The target is a type II toxin-antitoxin system HigB family toxin from Paraburkholderia.

Target sequence, possibly one domain of the protein: MFSARTSARTFDADHFKESVAGLIKRHPGARSALLTWYSLAQACLAYGHNDLKQTFAGVDYVPPQYTVFDVGGNRFRIVAAIHYNRQSLFVRHVLTHAEYDLWTRKNLNS

Starting nanobody, numbered sequentially along the chain rather than by an antibody scheme: QVQLQESGGGLVQAGGSLRLSCAASGNIDRRSAMGWYRQAPGKEREFVAAINYNGRTNYADSVKGRFTISRDNAKNTVYLQMNSLKPEDTAVYYCASLANNYWGQGTQVTVSS

Folding the sequences together gives this model.
């Protein structure tokens, strides 16, 4: 249902690959958490934010455009843009908790 | 705590059918979507099918039209009807309660040519 699009768009695909590879090298435990998340995203059938909770335990909406997933026991965040009408999920960032705090200051508060 | 018990796996000839069952026991969150995944030797686990608590379904492209997921909420049981089986469907099949992150032990499906 959701097409988890990390490779469908040139810029987003390259950004995701760089972010995931570096994070996994520095935090090997992230690999398992990211693969589990990807497996859940493939199964996910949602037409709005509240539907996501059938599949994802830790998920928040960050207005106006982001959905943020807690993964790996709150150690990591996946920042995504979800287009429910097209059933597309674009991974924008994969961050540690500290990197996410910095990201929010730079992108949501400035 | 939740236990998921798969059954119905086995050996079948190509073109045949099998029906997998997944019985959930324990204190299950009935609002969780239920899914089937599979893992062939040397491969990563892949998504097969999922069903929401309101009965909506989702399928991997490789099984669409051949497999049907269904759910009996009164019995806390999820089924996977697998028709027109192919050798590439050979794998261990796992049932999952997605929002709760509970997984069964798996049941082997082997499709011979």
């Amino acid at each position: 249902m959701f097409s988890a699009r990390t490779s469908a768009r040139t810029f987003d695909a390259d950004h995701f690959k760089e972010s995931v590879a570096g994070l996994i090298k520095r935090h090997p435990g992230a690999r398992s958490a990211l693969l589990t998340w990807y497996s859940l995203a493939q199964a996910c059938l949602a037409y709005g934010h509240n539907d996501l909770k059938q599949t994802f335990a830790g998920v928040d909406y960050v207005p106006p455009q982001y959905t943020v997933f807690d993964v790996g026991g709150n150690r990591f965040r996946i920042v995504a843009a979800i287009h429910y009408n097209r059933q597309s999920l674009f991974v924008r960032h994969v961050l540690t908790h500290a990197e996410y705090d910095l990201w929010t200051r730079k992108n949501l508060n400035s | 705590q939740v236990q998921l018990q798969e059954s119905g796996g086995g050996l079948v000839q190509a073109g045949g059918s099998l029906r997998l069952s997944c019985a959930a026991s324990g204190n299950i969150d009935r609002r969780s979507a239920m899914g089937w995944y599979r893992q062939a030797p040397g491969k990563e686990r892949e998504f097969v099918a999922a069903i929401n608590y309101n009965g909506r379904t989702n399928y991997a492209d490789s099984v669409k039209g051949r497999f049907t997921i269904s759910r009996d909420n009164a019995k806390n049981t999820v089924y996977l009807q697998m028709n027109s089986l192919k050798p590439e469907d050979t794998a261990v099949y796992y049932c999952a309660s997605l929002a709760n992150n509970y997984w069964g032990q798996g049941t082997q499906v082997t499709v011979s040519s």

All structures and changes in binding described here were predicted by computation, and none was checked by experiment.

Trial 1 made the substitutions A33Q/L98W, in CDR1 and CDR3, and came out ahead of the starting design in the prediction. The binder's A33 had touched target Q54 and hydrogen-bonded to it backbone to backbone. The longer, polar Q33 instead bonded to the backbone of target A43 and L45, and lay against C44, L45 and T55. Binder L98 had rested on target L40 and T55. W98 kept those contacts, extended to A43, C44 and F56, and bonded to the L40 backbone. Tryptophan offers a broad nonpolar face and a hydrogen-bond donor, which plausibly suited this patch.

The pose also shifted. Binder Y53 gained a hydrogen bond to target D51, while binder E44 lost its salt bridge to target R31. Neither substitution could be credited alone, and both were carried forward in the template, the best design so far.

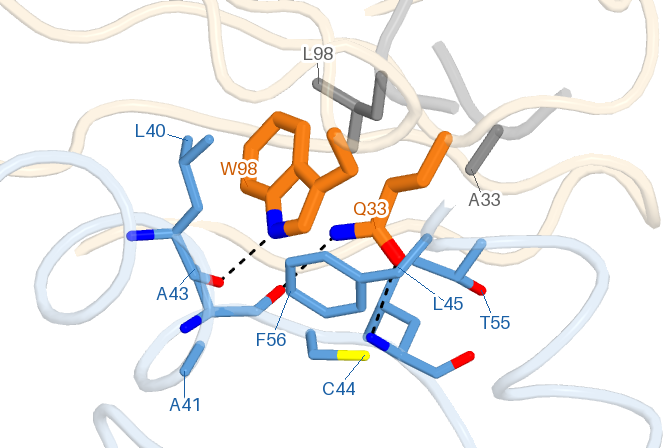
A33Q/L98W beside target L40, A43, C44, L45, T55 and F56, with old side chains in gray, new ones in orange and target residues in blue. Dashes in these pictures mark polar contacts in a single prediction; the text follows the consensus of the predictions, so the two can differ.

Trial 2 tried N52S/A96G, in CDR2 and CDR3, and ranked far lower than the template. The binder's N52 had sat against target L45 and hydrogen-bonded to its backbone, whereas A96 only grazed target L40. The variant could not be placed reliably on the target. Serine may have been too short to make the asparagine's bond, and glycine may have loosened the base of CDR3.

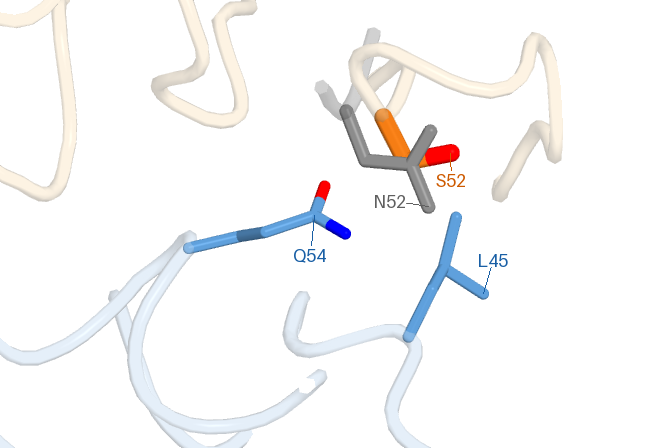
N52S with target L45 and Q54.

With R31G/I51Y, in CDR1 and CDR2, trial 3 fell far behind in the prediction. Binder R31 had made no consistent contact with the target, and I51 had only brushed target L45, so the contacts did not explain why the variant lacked a dependable pose. Position 51 usually points into a nanobody's own core, where a tyrosine might have disturbed CDR2.

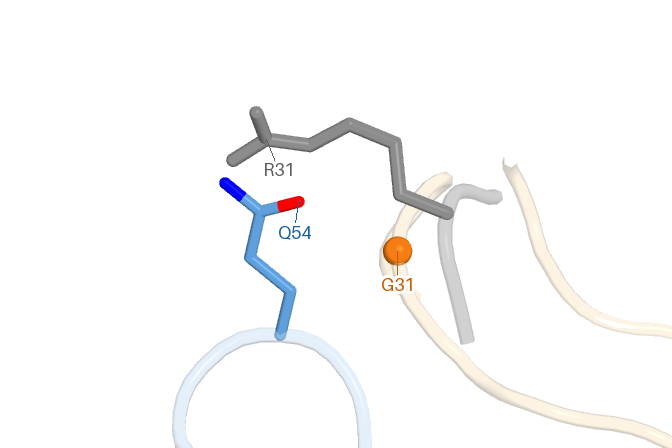
R31G near target Q54, with the variant laid onto the template's pose.

Trial 4 paired I51Y with A99S in CDR3 and also ranked far lower. The binder's A99 had formed backbone-to-backbone hydrogen bonds with target T55 and A57. Serine could in principle make the same bonds, yet no convincing complex emerged. I51Y, shared with the previous trial, was a reasonable suspect, although it was never tested alone.

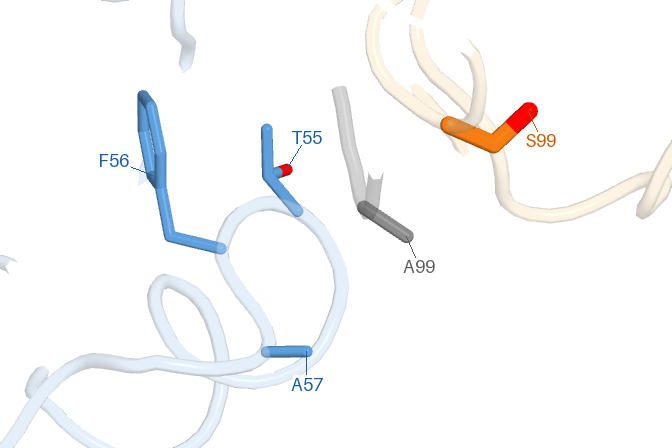
A99S alongside target T55, F56 and A57.

The single substitution Q33L, in trial 5, came out far behind the template. Binder Q33 had hydrogen-bonded to the backbone of target A43 and L45, and with leucine there the binding pose became uncertain. Leucine has roughly comparable bulk but no amide. This suggested that the exposed target backbone needed a polar partner, and that nonpolar contact could not replace it.

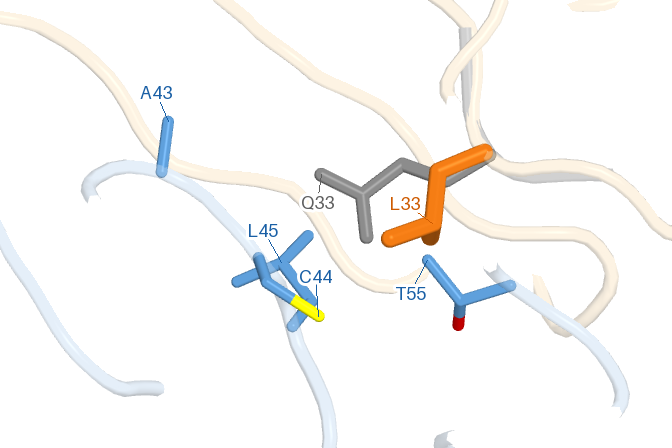
Q33L, overlaid on the template's pose, with target A43, C44, L45 and T55.

Trial 6 introduced T57N/N58R in CDR2 and finished about level with the template. Binder position 57 only skimmed target L45, whether it held threonine or asparagine. N58 had lain against target M1 and L45, while R58 kept L45, gave up M1 and hydrogen-bonded to the Q42 backbone. The new bond may simply have offset the lost contact. The template stayed as it was.

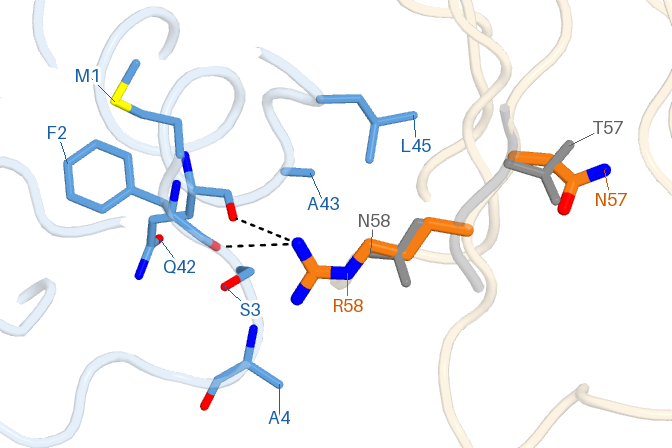
T57N/N58R with target M1, Q42, A43 and L45.

In trial 7, Y53N/W98Y ranked far lower. The binder's Y53, in CDR2, had bonded to target D51 and leaned on D51 and Q54, while W98 had covered the patch from target L40 to F56. The variant had no trustworthy pose. Both replacements were smaller, so asparagine may have fallen short of D51, and tyrosine may have matched neither the breadth of tryptophan nor the placement of its donor.

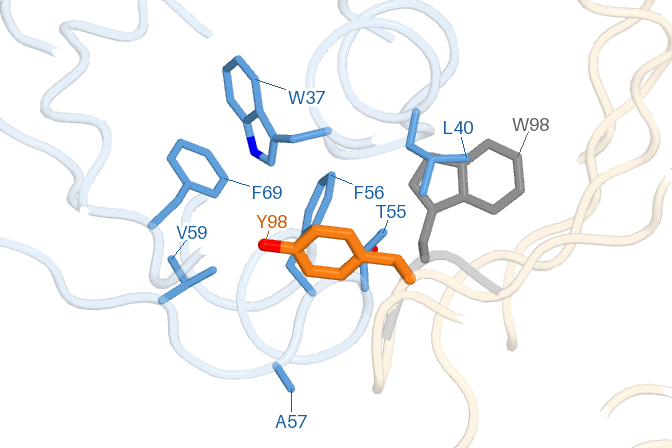
W98Y, superimposed on the template's pose, among target W37, L40, T55, F56 and A57.

R56S/N58H, both in CDR2, put trial 8 far behind in the prediction. Binder R56 had rested on target Y47, and N58 on target M1 and L45, but the variant could not be docked with confidence. Serine lacks the long side chain that lets arginine lie along an aromatic ring. Histidine may also have fitted poorly, although position 58 had accepted arginine in trial 6.

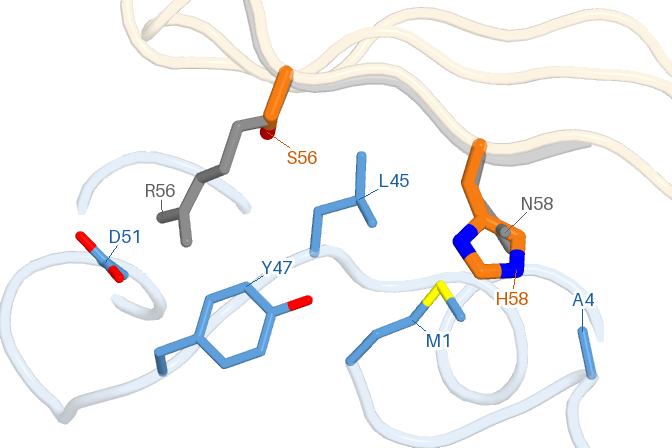
R56S/N58H, laid onto the template's pose, with target M1, L45, Y47 and D51.

Trial 9 combined N52R in CDR2 with Y102W in CDR3, and the pair ranked far lower. Binder Y102 had been only marginally in touch with target T36 and L40, whereas N52 had supplied a hydrogen bond to the target's L45 backbone. No reliable pose was found. Arginine may have been too long for that bond, much as serine may have been too short, though a cost from W102 could not be excluded.

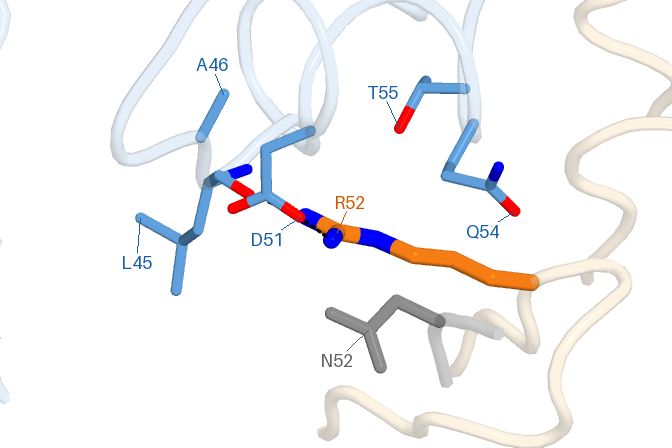
N52R near target L45, D51, Q54 and T55.

Trial 10, Y53N/N101S, came out behind the template. The binder's N53 hydrogen-bonded to target Q54 but lacked the tyrosine's bond to D51. In CDR3, N101 had bonded to the backbone of target A33 and W37 and touched T36 and W37, while S101 kept only the W37 contact. The pose shifted, and binder Q33 lost its bonds to target A43 and L45, pairing with the T55 backbone instead. The new bonds apparently did not make up for the old ones.

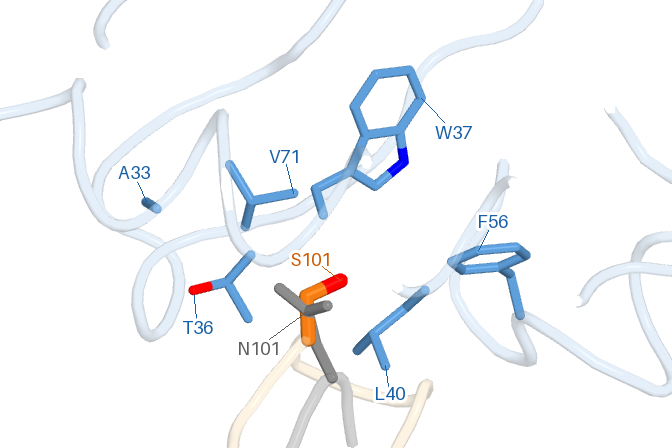
N101S with target A33, T36, W37, F56 and V71.

The lone substitution A50R, in CDR2, ranked far lower in trial 11. Binder A50 had made only glancing contact with target A43 and L45, and the arginine variant had no well-defined pose. A residue with little contact does not necessarily have room to grow. A long, charged side chain probably crowded this nonpolar spot.

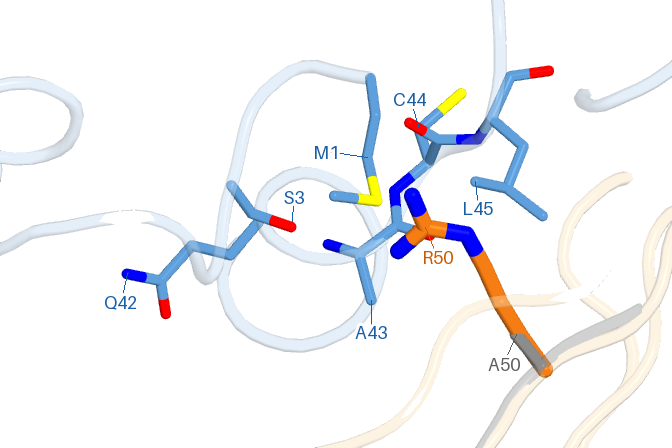
A50R, overlaid on the template's pose, near target M1, Q42, A43 and L45.

Trial 12 made N101L and came out far ahead in the prediction. The binder gave up the asparagine's hydrogen bonds to the backbone of target A33 and W37, and L101 settled against target W37, F56 and V71. These side chains form a hydrophobic cluster, and covering it with leucine was evidently worth more than the polar bonds. As the only change, N101L could take the credit, and the template became A33Q/L98W/N101L.

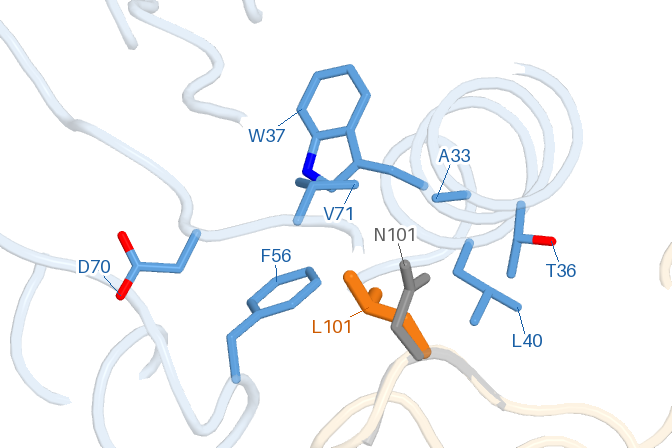
N101L among target T36, W37, L40, F56 and V71.

Against this new template, Q33I/N52Q ranked far lower in trial 13. Binder Q33 and N52 had both hydrogen-bonded to the target's L45 backbone, and Q33 to that of A43 as well. The variant gave no credible pose. Isoleucine cannot make such bonds with its side chain, which echoed Q33L, while glutamine at 52 kept the amide but may have carried it too far out.

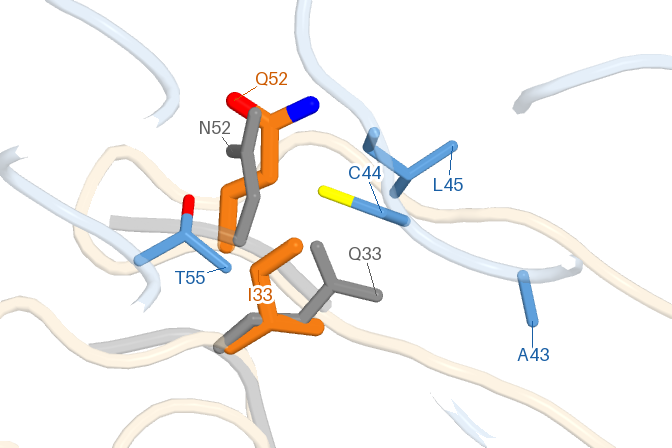
Q33I/N52Q, superimposed on the template's pose, with target A43, C44, L45 and T55.

Trial 14 tested S32I/Y53L, in CDR1 and CDR2, and landed far behind. Binder S32 had hydrogen-bonded to the backbone of target T55, whereas I32 merely brushed Q54 and T55. Binder L53 still touched target Q54 but lost the tyrosine's hold on D51. Removing both hydroxyl groups probably cost more than was regained elsewhere, where binder E44 formed a salt bridge with target K17 and L101 reached target L40.

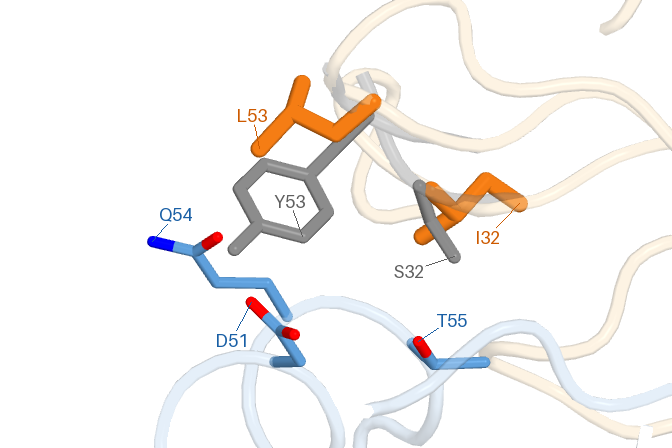
S32I/Y53L beside target D51, Q54 and T55.

N52L alone ranked far lower in trial 15. The binder's L52 still lay against target L45 but no longer bonded to its backbone. Nearby, binder S32 lost its bond to target T55 and Y53 lost D51, although A99 and L101 gained contact with target A57 and L40, respectively. Since leucine is close to asparagine in shape, the result pointed to the amide, which may also have held the neighboring residues in position.

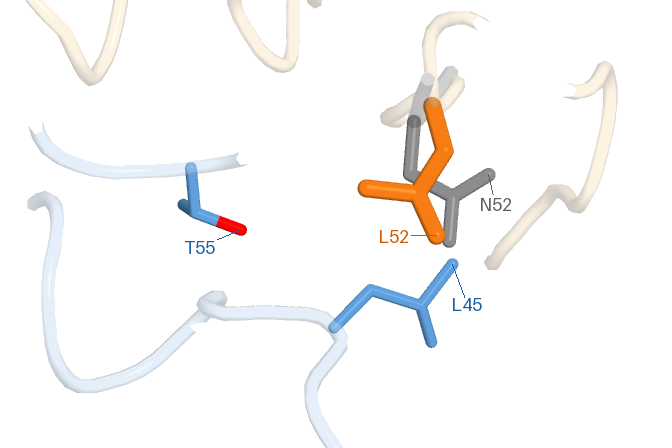
N52L with target L45 and T55.

In trial 16, R56G came out behind the template. Binder R56 had lain on target Y47, while glycine left that ring uncovered and only grazed target L45. Binder L101 picked up target L40, but N52 lost its bond to the L45 backbone. The arginine therefore seemed to provide contact of its own and perhaps to steady CDR2, consistent with the result for R56S/N58H.

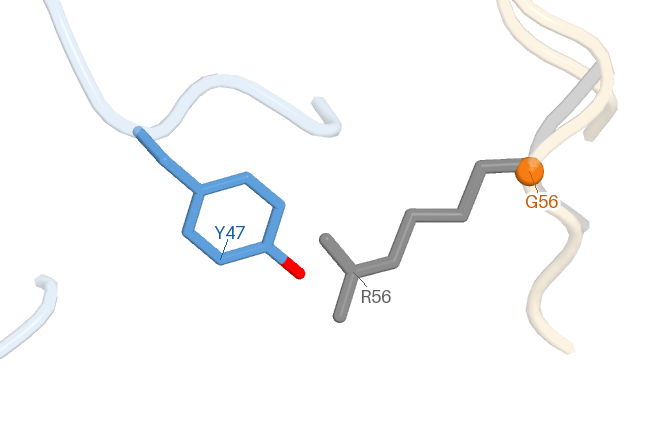
R56G next to target Y47.

Trial 17 brought together S32G/Y53L and ranked far lower. Binder G32 lacked the serine's bond to target T55, and L53 made no lasting contact with the target. Binder N52 also lost its bond to target L45, and W98 lost touch with target C44. As in trial 14, the missing hydroxyl groups were a likely cause, but the shared Y53L left the importance of S32 unresolved.

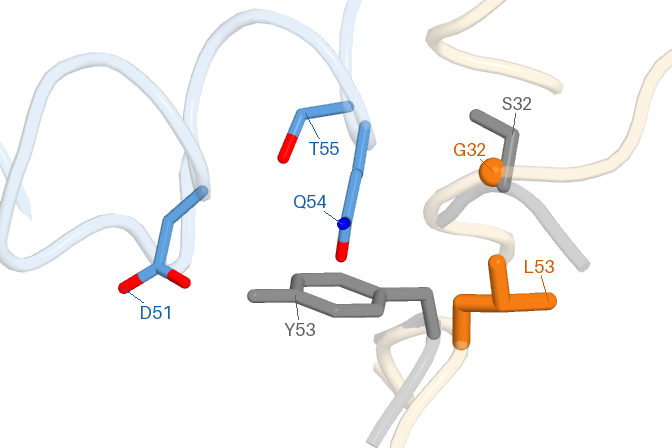
S32G/Y53L near target D51, Q54 and T55.

The best design overall was the template from trial 12, A33Q/L98W/N101L, which ranked far higher than the starting nanobody and had a confidently predicted interface.

Its sequence: QVQLQESGGGLVQAGGSLRLSCAASGNIDRRSQMGWYRQAPGKEREFVAAINYNGRTNYADSVKGRFTISRDNAKNTVYLQMNSLKPEDTAVYYCASWANLYWGQGTQVTVSS

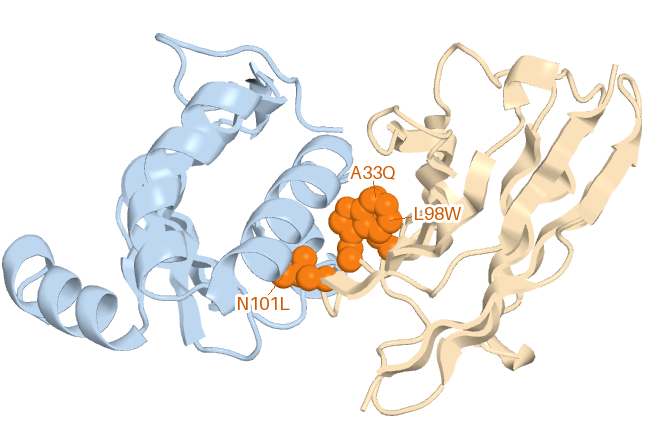
The whole final complex, with the target in pale blue, the binder in pale orange and the side chains that differ from the start as orange spheres.

For this target, the predictions favored hydrophobic side chains in CDR3. Binder W98 spread over target L40, A43, C44, T55 and F56, and L101 covered target W37, F56 and V71. Between them, binder A99 paired with the backbone of target T55 and A57. The binder's framework residues Y37, F47 and W103 added contacts, mainly along the target helix from T36 to A43.

In CDR1 and CDR2, the predictions favored polar groups with the right reach: glutamine at 33 and asparagine at 52 for the target backbone around L45, tyrosine at 53 for target D51 and, less certainly, serine at 32 for target T55. A long arginine at 56 suited target Y47, while positions 57 and 58 tolerated T57N/N58R without gain.

The clearest things to avoid were leucine in place of the amide at binder position 33 or 52, arginine at 50 and glycine at 56. Variants that replaced Y53 or carried I51Y also ranked lower, though always with a second substitution present. Trading hydrogen bonds for nonpolar contact improved predicted binding at the target's hydrophobic cluster around W37, but weakened it at the exposed backbone around L45.